# Shaping a nanobody interface with ribosomal protein mL49

The nanobody covered a surface of β-strands and adjoining loops on large ribosomal subunit protein mL49 from Mucoromycotina, where charged and polar side chains lay among hydrophobic ones. All structures and binding outcomes described here were computed, not measured.

Target sequence: MLRSLTLLARRSYTTANNAPSYFVSRTSNNGIPVYTDFKNGGTQHLTIIRRIEGDAEALKNEIVALFPDAPSNFARVNPVNNHIILKGIHMNEIKEWLIQKGF

Starting nanobody: EVQLVESGGGLVQPGGSLTLSCAASGSISDFTIMAWYRQAPGKKRELVAEIFWNGETDVMDSVKGRFTISRDNAKNSVYLQMNSLRAEDTAVYYCAAIEYDYDVNPYTHWGQGTLVTVSS

Backbone model:
């Protein structure tokens, strides 16, 4: 009985109050669309988040909040394709976080 | 500055096949992503397929199983194999090279486009 009430409350809360202004879809191979790139002979690293529909700036702001000590220009959005580009290697952390968000 | 030139577009019957080519004036191995986009009349430009620097590919659901993206770094070229073409595939197809940098804002290089017409 208590588990059923908890599920119902969680469902109602999620539907009514927490609908995101963005959606991240899986790749054609059913993967989480987060990649790394290596620059400057491997000494500079980027994490790229793709397949973002809607408000990529909102998603970026949520991700930036996970890294309170991040450097300047840590996160950028490419408005052409709605990619988020982060300085550093964060692929696994971001994939896990996106899964927890329901993507 | 890299220049991208698409070719291979044309008129094709439904169910037919075409191969699009994108020739770059310089090395394509330095770009994070090479991609094909398309724009149908009255619609926004939309992603079709991407190929990453590590060779991984991704195709959009609307063309999954019909289109394949590939590249040849030695020829500085990217290809889009289009099979089982449908009327809704009619569009101008654009090659894109996407450059991400550690300190500089993202930049996208675009080709001029090649028209694919699938007549019913």
């Amino acid at each position: 009985m208590l588990r059923s009430l908890t599920l119902l409350a969680r469902r109602s809360y999620t539907t009514a109050n927490n609908a995101p202004s963005y959606f991240v879809s899986r790749t054609s191979n059913n993967g989480i669309p987060v990649y790394t790139d290596f620059k400057n002979g491997g000494t500079q690293h980027l994490t790229i988040i793709r397949r973002i529909e809607g408000d990529a700036e909102a998603l970026k702001n949520e991700i930036v909040a996970l890294f309170p000590d991040a450097p300047s220009n840590f996160a950028r959005v490419n408005p052409v394709n709605n990619h988020i580009i982060l300085k550093g290697i964060h692929m696994n952390e971001i994939k896990e976080w996106l899964i927890q968000k329901g993507f | 500055e890299v220049q991208l030139v698409e070719s291979g577009g044309g008129l094709v019957q439904p169910g037919g096949s075409l191969t699009l080519s994108c020739a770059a004036s310089g090395s394509i191995s330095d770009f994070t992503i090479m991609a094909w986009y398309r724009q149908a009349p009255g619609k926004k430009r939309e992603l079709v397929a991407e190929i990453f620097w590590n060779g991984e590919t991704d195709v959009m659901d609307s063309v999954k199983g019909r289109f394949t993206i590939s590249r040849d770094n030695a020829k500085n070229s990217v290809y889009l194999q289009m099979n089982s073409l449908r009327a809704e595939d009619t569009a101008v197809y654009y090659c894109a090279a996407i450059e991400y940098d550690y300190d500089v804002n993202p930049y996208t290089h675009w080709g001029q486009g090649t028209l694919v017409t699938v007549s019913s």

Residues are numbered sequentially along each chain, without an antibody numbering scheme. At the start, the binder's CDR1 loop met target D37 and K39, and CDR2 stretched from the strand carrying target Y35 to the loops bearing S28, R50 and R51. CDR3 lay across the strands around target Q44, N78 and H83. Each round applied its swaps to the working design, the best variant up to that point.

## CDR3 across the target's strands

In round 1, Y100→L + D103→P came out far behind the starting design in the prediction. Binder Y100 had rested against target I48 and I85 while hydrogen bonding to N78, N81 and H83, and binder D103 had formed a salt bridge with target K87. Neither replacement side chain could supply such polar bonds, but the variant could not be placed reliably, and the two effects could not be separated.

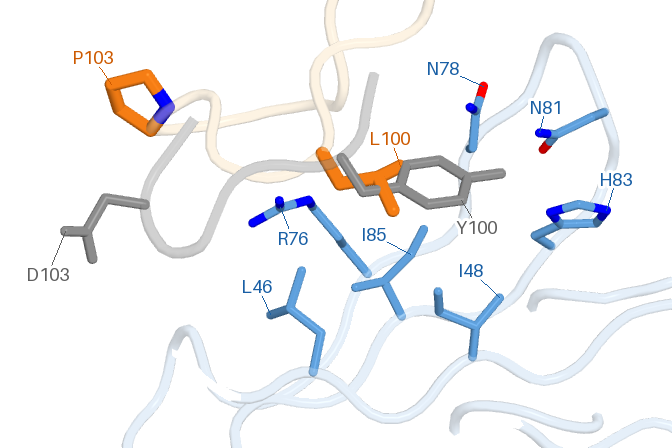
Y100→L + D103→P, with old side chains in gray, new ones in orange, and target L46, I48, R76, N78, N81, H83 and I85 in blue. Each close-up shows one of several predicted models, with close polar atoms joined by dashes; the description keeps to bonds found in a majority of the models.

Round 2 tried Y100→N alone, which was computed to be unfavorable. No dependable binding geometry emerged. Asparagine can form hydrogen bonds, but it was probably too short to reach the tyrosine's polar partners and too small to cover target I48 and I85.

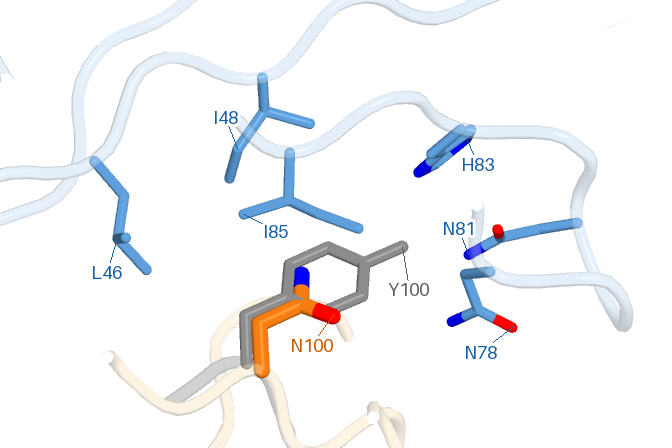
Y100→N among target L46, I48, N78, N81, H83 and I85.

## The patch around target Y35 and R50

With F52→K, round 3 came out far behind in the prediction. The CDR2 phenylalanine had leaned against target Y35 and R50, whereas the lysine variant's placement was uncertain. Trading a flat ring for a positive charge beside an arginine was a plausible cause.

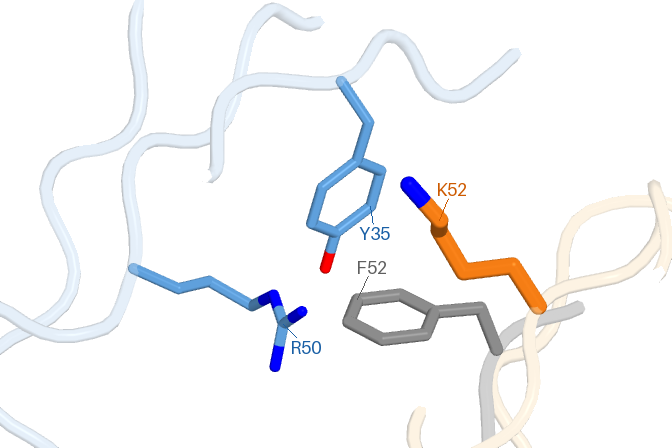
F52→K beside target Y35 and R50.

Round 4's swap, I33→F in CDR1, was computed to be strongly favorable. Isoleucine had only grazed target H83, while phenylalanine lay against Y35, R50 and H83, apparently filling spare room. Elsewhere, binder D61 gained a salt bridge to target R51, although binder F52 and Y102 gave up some contacts. This variant became the working design.

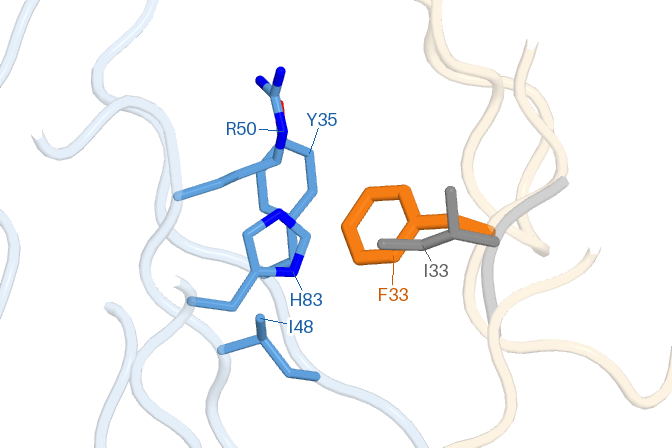
I33→F facing target Y35, I48, R50 and H83.

## Around target N78, and the R50–R51 loop

I98→T, in round 5, was computed to be strongly unfavorable. This CDR3 isoleucine had merely brushed target N78 and N81, and threonine still brushed N78, so direct contacts explained little. Binder T32, F33 and V59 each lost contacts, suggesting that I98 helped support the binding loops.

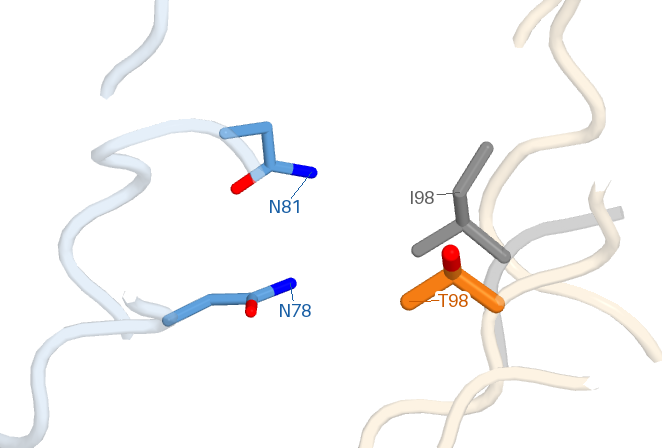
I98→T near target N78 and N81.

Round 6 combined D58→G + I98→L and came out far behind in the prediction, with no trustworthy model of the complex. In CDR2, D58 had formed salt bridges with target R50 and R51 and hydrogen bonds with S28. Glycine offered no side chain for these bonds, though reshaping binder position 98 may also have contributed.

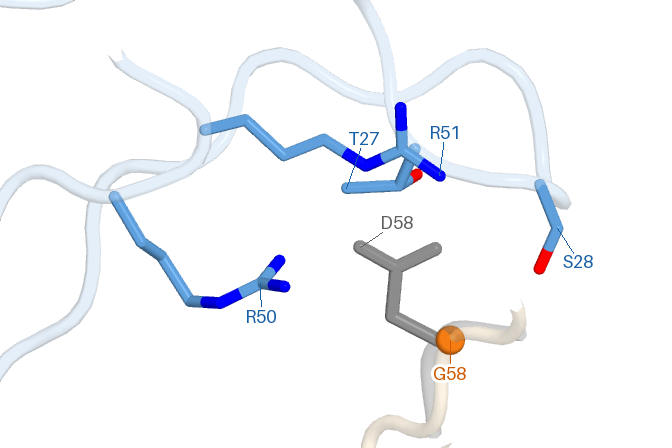
D58→G with target T27, S28, R50 and R51, the variant overlaid on the earlier design's pose.

In round 7, the CDR3 pair Y102→F + P106→E was computed to be strongly unfavorable. Phenylalanine preserved the tyrosine's contacts with target Q44, L46 and K87. Proline had rested on target N78, and glutamate hydrogen bonded to N78 and N81, but binder F33, W53 and D58 lost contacts. Removing the rigid proline may have shifted the fit, although neither swap was tested alone.

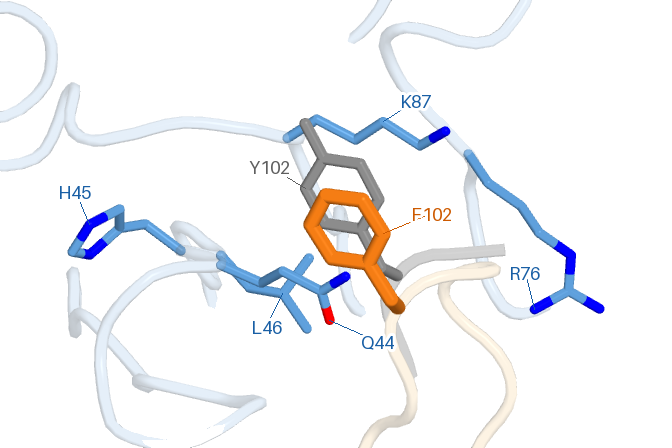
Y102→F alongside target Q44, H45, L46, R76 and K87.

## Along the strand from target Y35 to K39

W53→R + E99→D came out ahead in the prediction for round 8. In CDR2, tryptophan had hydrogen bonded to target D37 and the T36 backbone and lain against F38. Arginine instead formed a salt bridge with D37, despite approaching the positive target K39. In CDR3, E99 had lacked a steady partner, whereas D99 paired with K39. Better charge matching probably helped, though the credit could not be divided. Both swaps joined the working design.

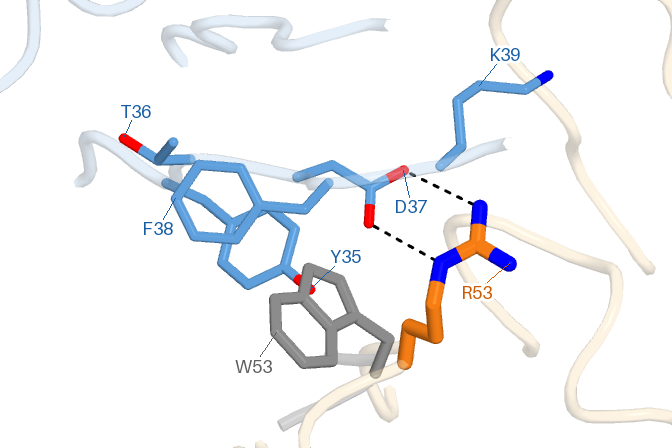
W53→R along target Y35, T36, D37, F38 and K39.

Round 9, F33→V, came out about level in the prediction, and F33 stayed. In this working design the ring's only firm contact was with target H83, which valine still skimmed. The value of a large side chain here seemed to depend on the surrounding binder residues.

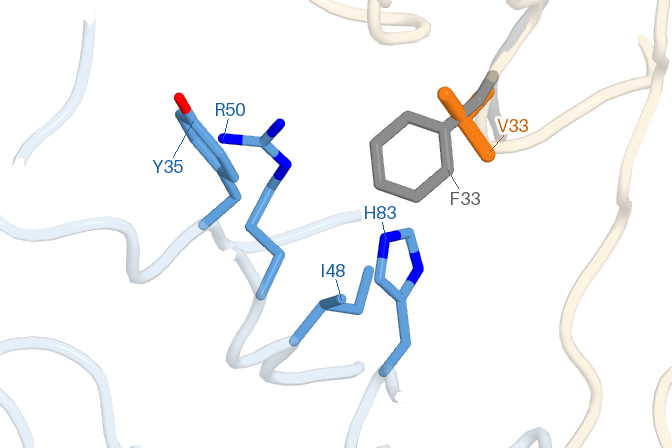
F33→V opposite target Y35, I48, R50 and H83.

## The flanks at target R51 and R76

In round 10, D58→R was computed to be strongly unfavorable. The aspartate's salt bridges to target R50 and R51 gave way to glancing contact, and its hydrogen bonds to S28 disappeared. Neighboring binder V59 also lost its backbone hydrogen bonds. Repulsion between the new arginine and the target's arginines was the likely explanation.

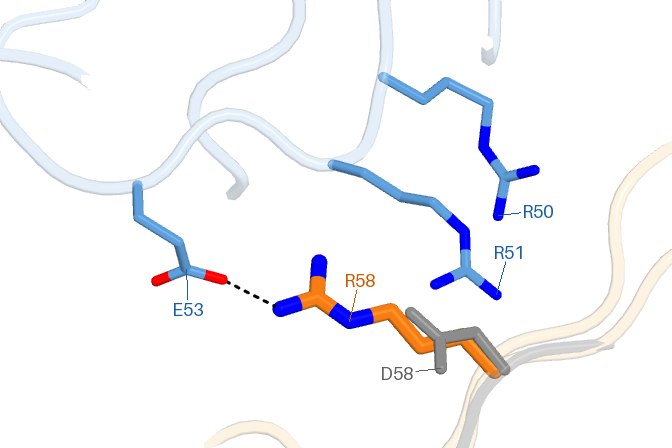
D58→R with target R50, R51 and E53, the old binder overlaid on the new pose.

P106→H was computed to be roughly neutral in round 11 and was not kept. Histidine retained proline's contacts with target R76 and N78, reached P79 and hydrogen bonded to N78. Bonds lost by binder D101 and Y102 may have offset those gains. Proline itself therefore appeared dispensable in this design.

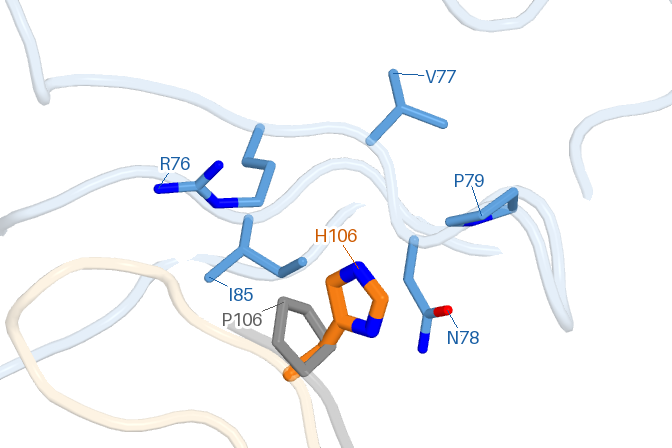
P106→H beside target R76, V77, N78, P79 and I85.

Round 12 paired F33→I + Y102→A and came out about even in the prediction, leaving the working design unchanged. Isoleucine only just reached target H83. Alanine lost the tyrosine's contacts with target H45 and L46 but kept the backbone hydrogen bonds to Q44 and R76, which required no ring. Binder D103 also regained its salt bridge to target K87, possibly compensating.

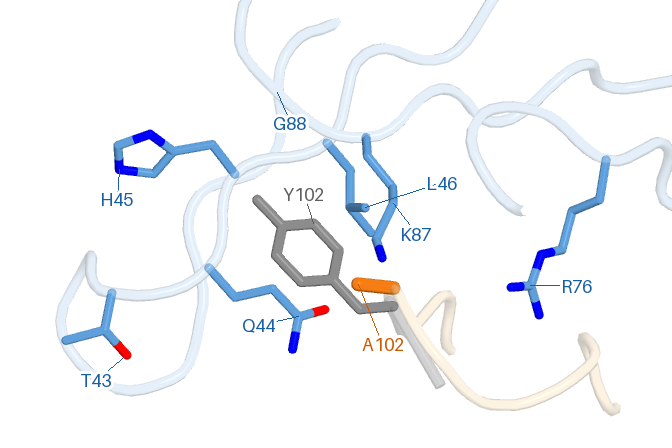
Y102→A among target T43, Q44, H45, L46, R76, K87 and G88.

For round 13, D58→Y came out behind in the prediction. Tyrosine lay against target R50 but reproduced neither the salt bridges nor the hydrogen bonds to S28, and binder V59 and M60 lost their hold on target R51. An aromatic surface seemed a poor substitute for a compact negative charge.

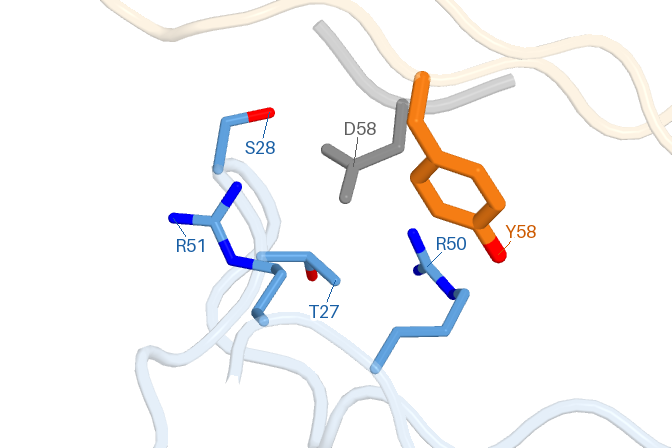
D58→Y next to target T27, S28, R50 and R51.

## CDR1 and CDR2 beside target Y35

Round 14's N54→D was computed to be favorable. The CDR2 asparagine had touched target Y35 and bonded to it through the binder backbone, while aspartate had no persistent partner, so local contacts did not explain the gain. The loop may have settled differently: binder F52 moved from target R50 to D37, binder T57 bonded to target N29, and binder D58 fitted against target R51. The swap was carried forward.

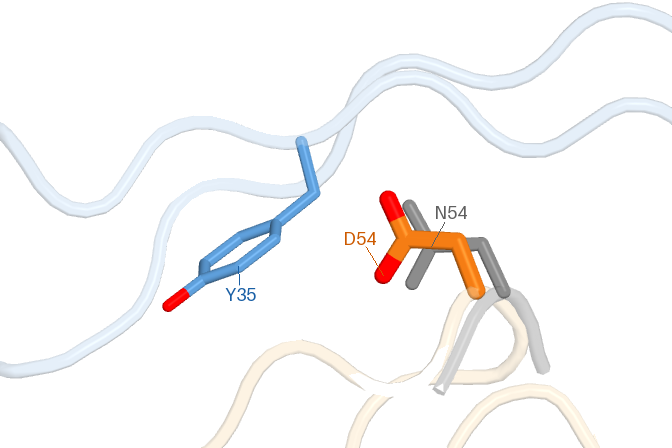
N54→D near target Y35.

In round 15, F33→D + E56→V came out far behind in the prediction. Binder F33 had by now nestled among target Y35, I48, R50 and H83, with binder E56 also against Y35. The variant's position on the target was unresolved. Burying a carboxylate in that partly hydrophobic site could have been costly, but the valine's share remained unknown.

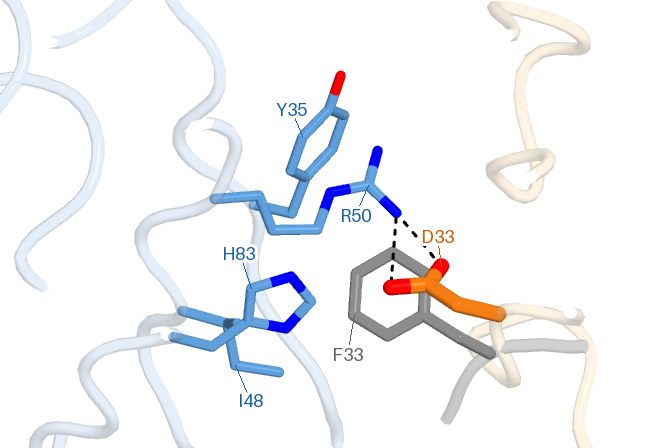
F33→D amid target Y35, I48, R50 and H83.

## CDR3 between target K39, Q44 and R76

D101→L was computed to be unfavorable in round 16. Aspartate had hydrogen bonded to target Q44, whereas leucine made only a backbone bond to R76. Binder Y102 also lost its backbone bond to target Q44, suggesting that a polar residue at 101 helped seat this stretch of loop.

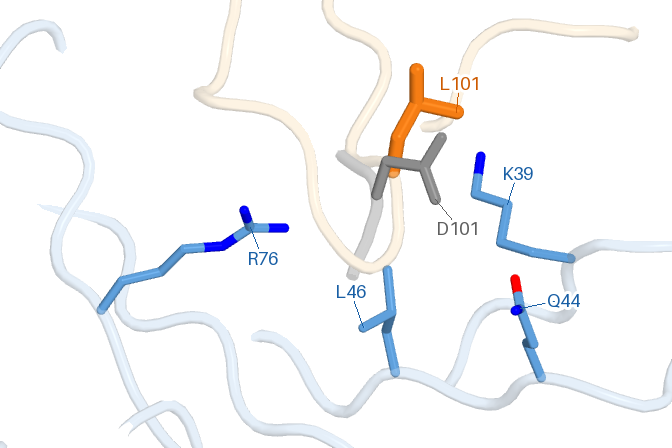
D101→L with target K39, Q44, L46 and R76.

Round 17 introduced N105→K, which was computed to be about neutral and was set aside. Asparagine had made only marginal contact with target R76, and lysine found no lasting partner. This peripheral position probably left room for the charge to remain in solvent.

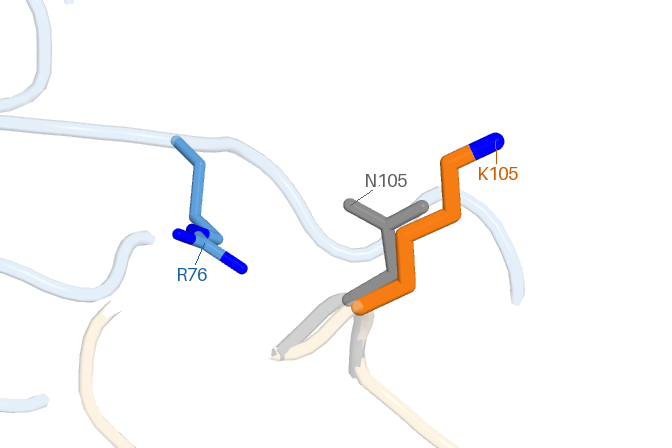
N105→K near target R76.

With Y102→Q, round 18 came out about level in the prediction, so tyrosine remained. Glutamine kept contact with target Q44 and K87, including the backbone bond to Q44, while losing H45, L46 and R76. As with alanine, the ring appeared to matter less than its broad footprint implied.

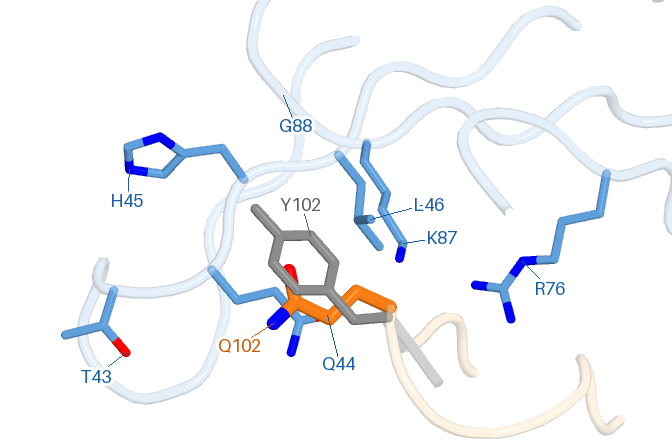
Y102→Q alongside target T43, Q44, H45, L46, R76, K87 and G88.

In round 19, Y100→R was computed to be strongly unfavorable. Arginine left the tyrosine's site at target I48, N78, N81, H83 and I85 and only skirted D37 through N40 and L46. New contacts from binder D101, Y102 and T108 did not make up the difference. The site seemed to call for both a flat ring and a well-placed polar tip, a combination that leucine, asparagine and arginine all lacked.

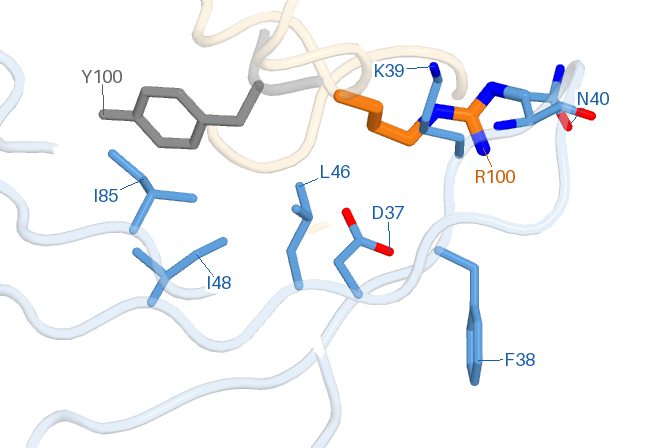
Y100→R with target D37, F38, K39, N40, L46, I48 and I85.

## The interface as a whole

The best design overall was the round 14 variant, carrying I33→F + W53→R + N54→D + E99→D. It came out far ahead of the start in the prediction, and its interface was modelled with confidence.

Final nanobody: EVQLVESGGGLVQPGGSLTLSCAASGSISDFTFMAWYRQAPGKKRELVAEIFRDGETDVMDSVKGRFTISRDNAKNSVYLQMNSLRAEDTAVYYCAAIDYDYDVNPYTHWGQGTLVTVSS

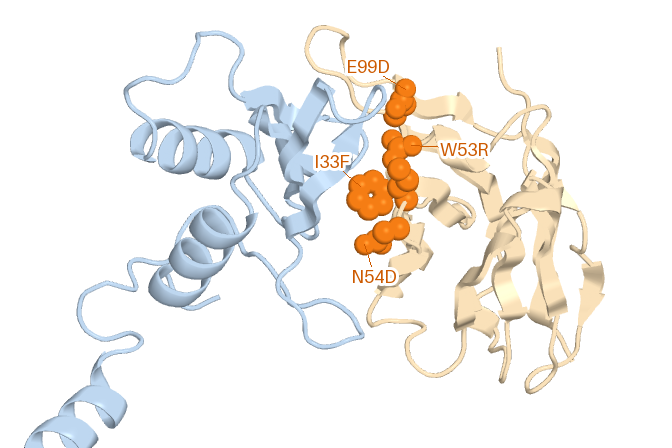
The final complex, with the target in pale blue, the binder in pale orange and the side chains that differ from the start as orange spheres.

The predictions favored a binder anchored by tyrosine at 100, covering target I48 and I85 while bonding to N78, N81 and H83, and by aspartate at 58, matching target S28, R50 and R51. They also preferred phenylalanine at binder position 52, isoleucine at 98 and aspartate at 54 and 101. Binder R53 and D99, tested only together, complemented target D37 and K39. Binder position 33 suited a hydrophobic side chain: phenylalanine gave a large predicted gain at first, though smaller residues did about as well once R53 and D99 were present.

Binder positions 102, 105 and 106 allowed more freedom, with the exception of Y102→F + P106→E. The changes to avoid, according to the predictions, were positive charge at binder positions 52, 58 or 100, loss of the acid at 58 or the tyrosine at 100, a polar threonine at 98 and a hydrophobic leucine at 101.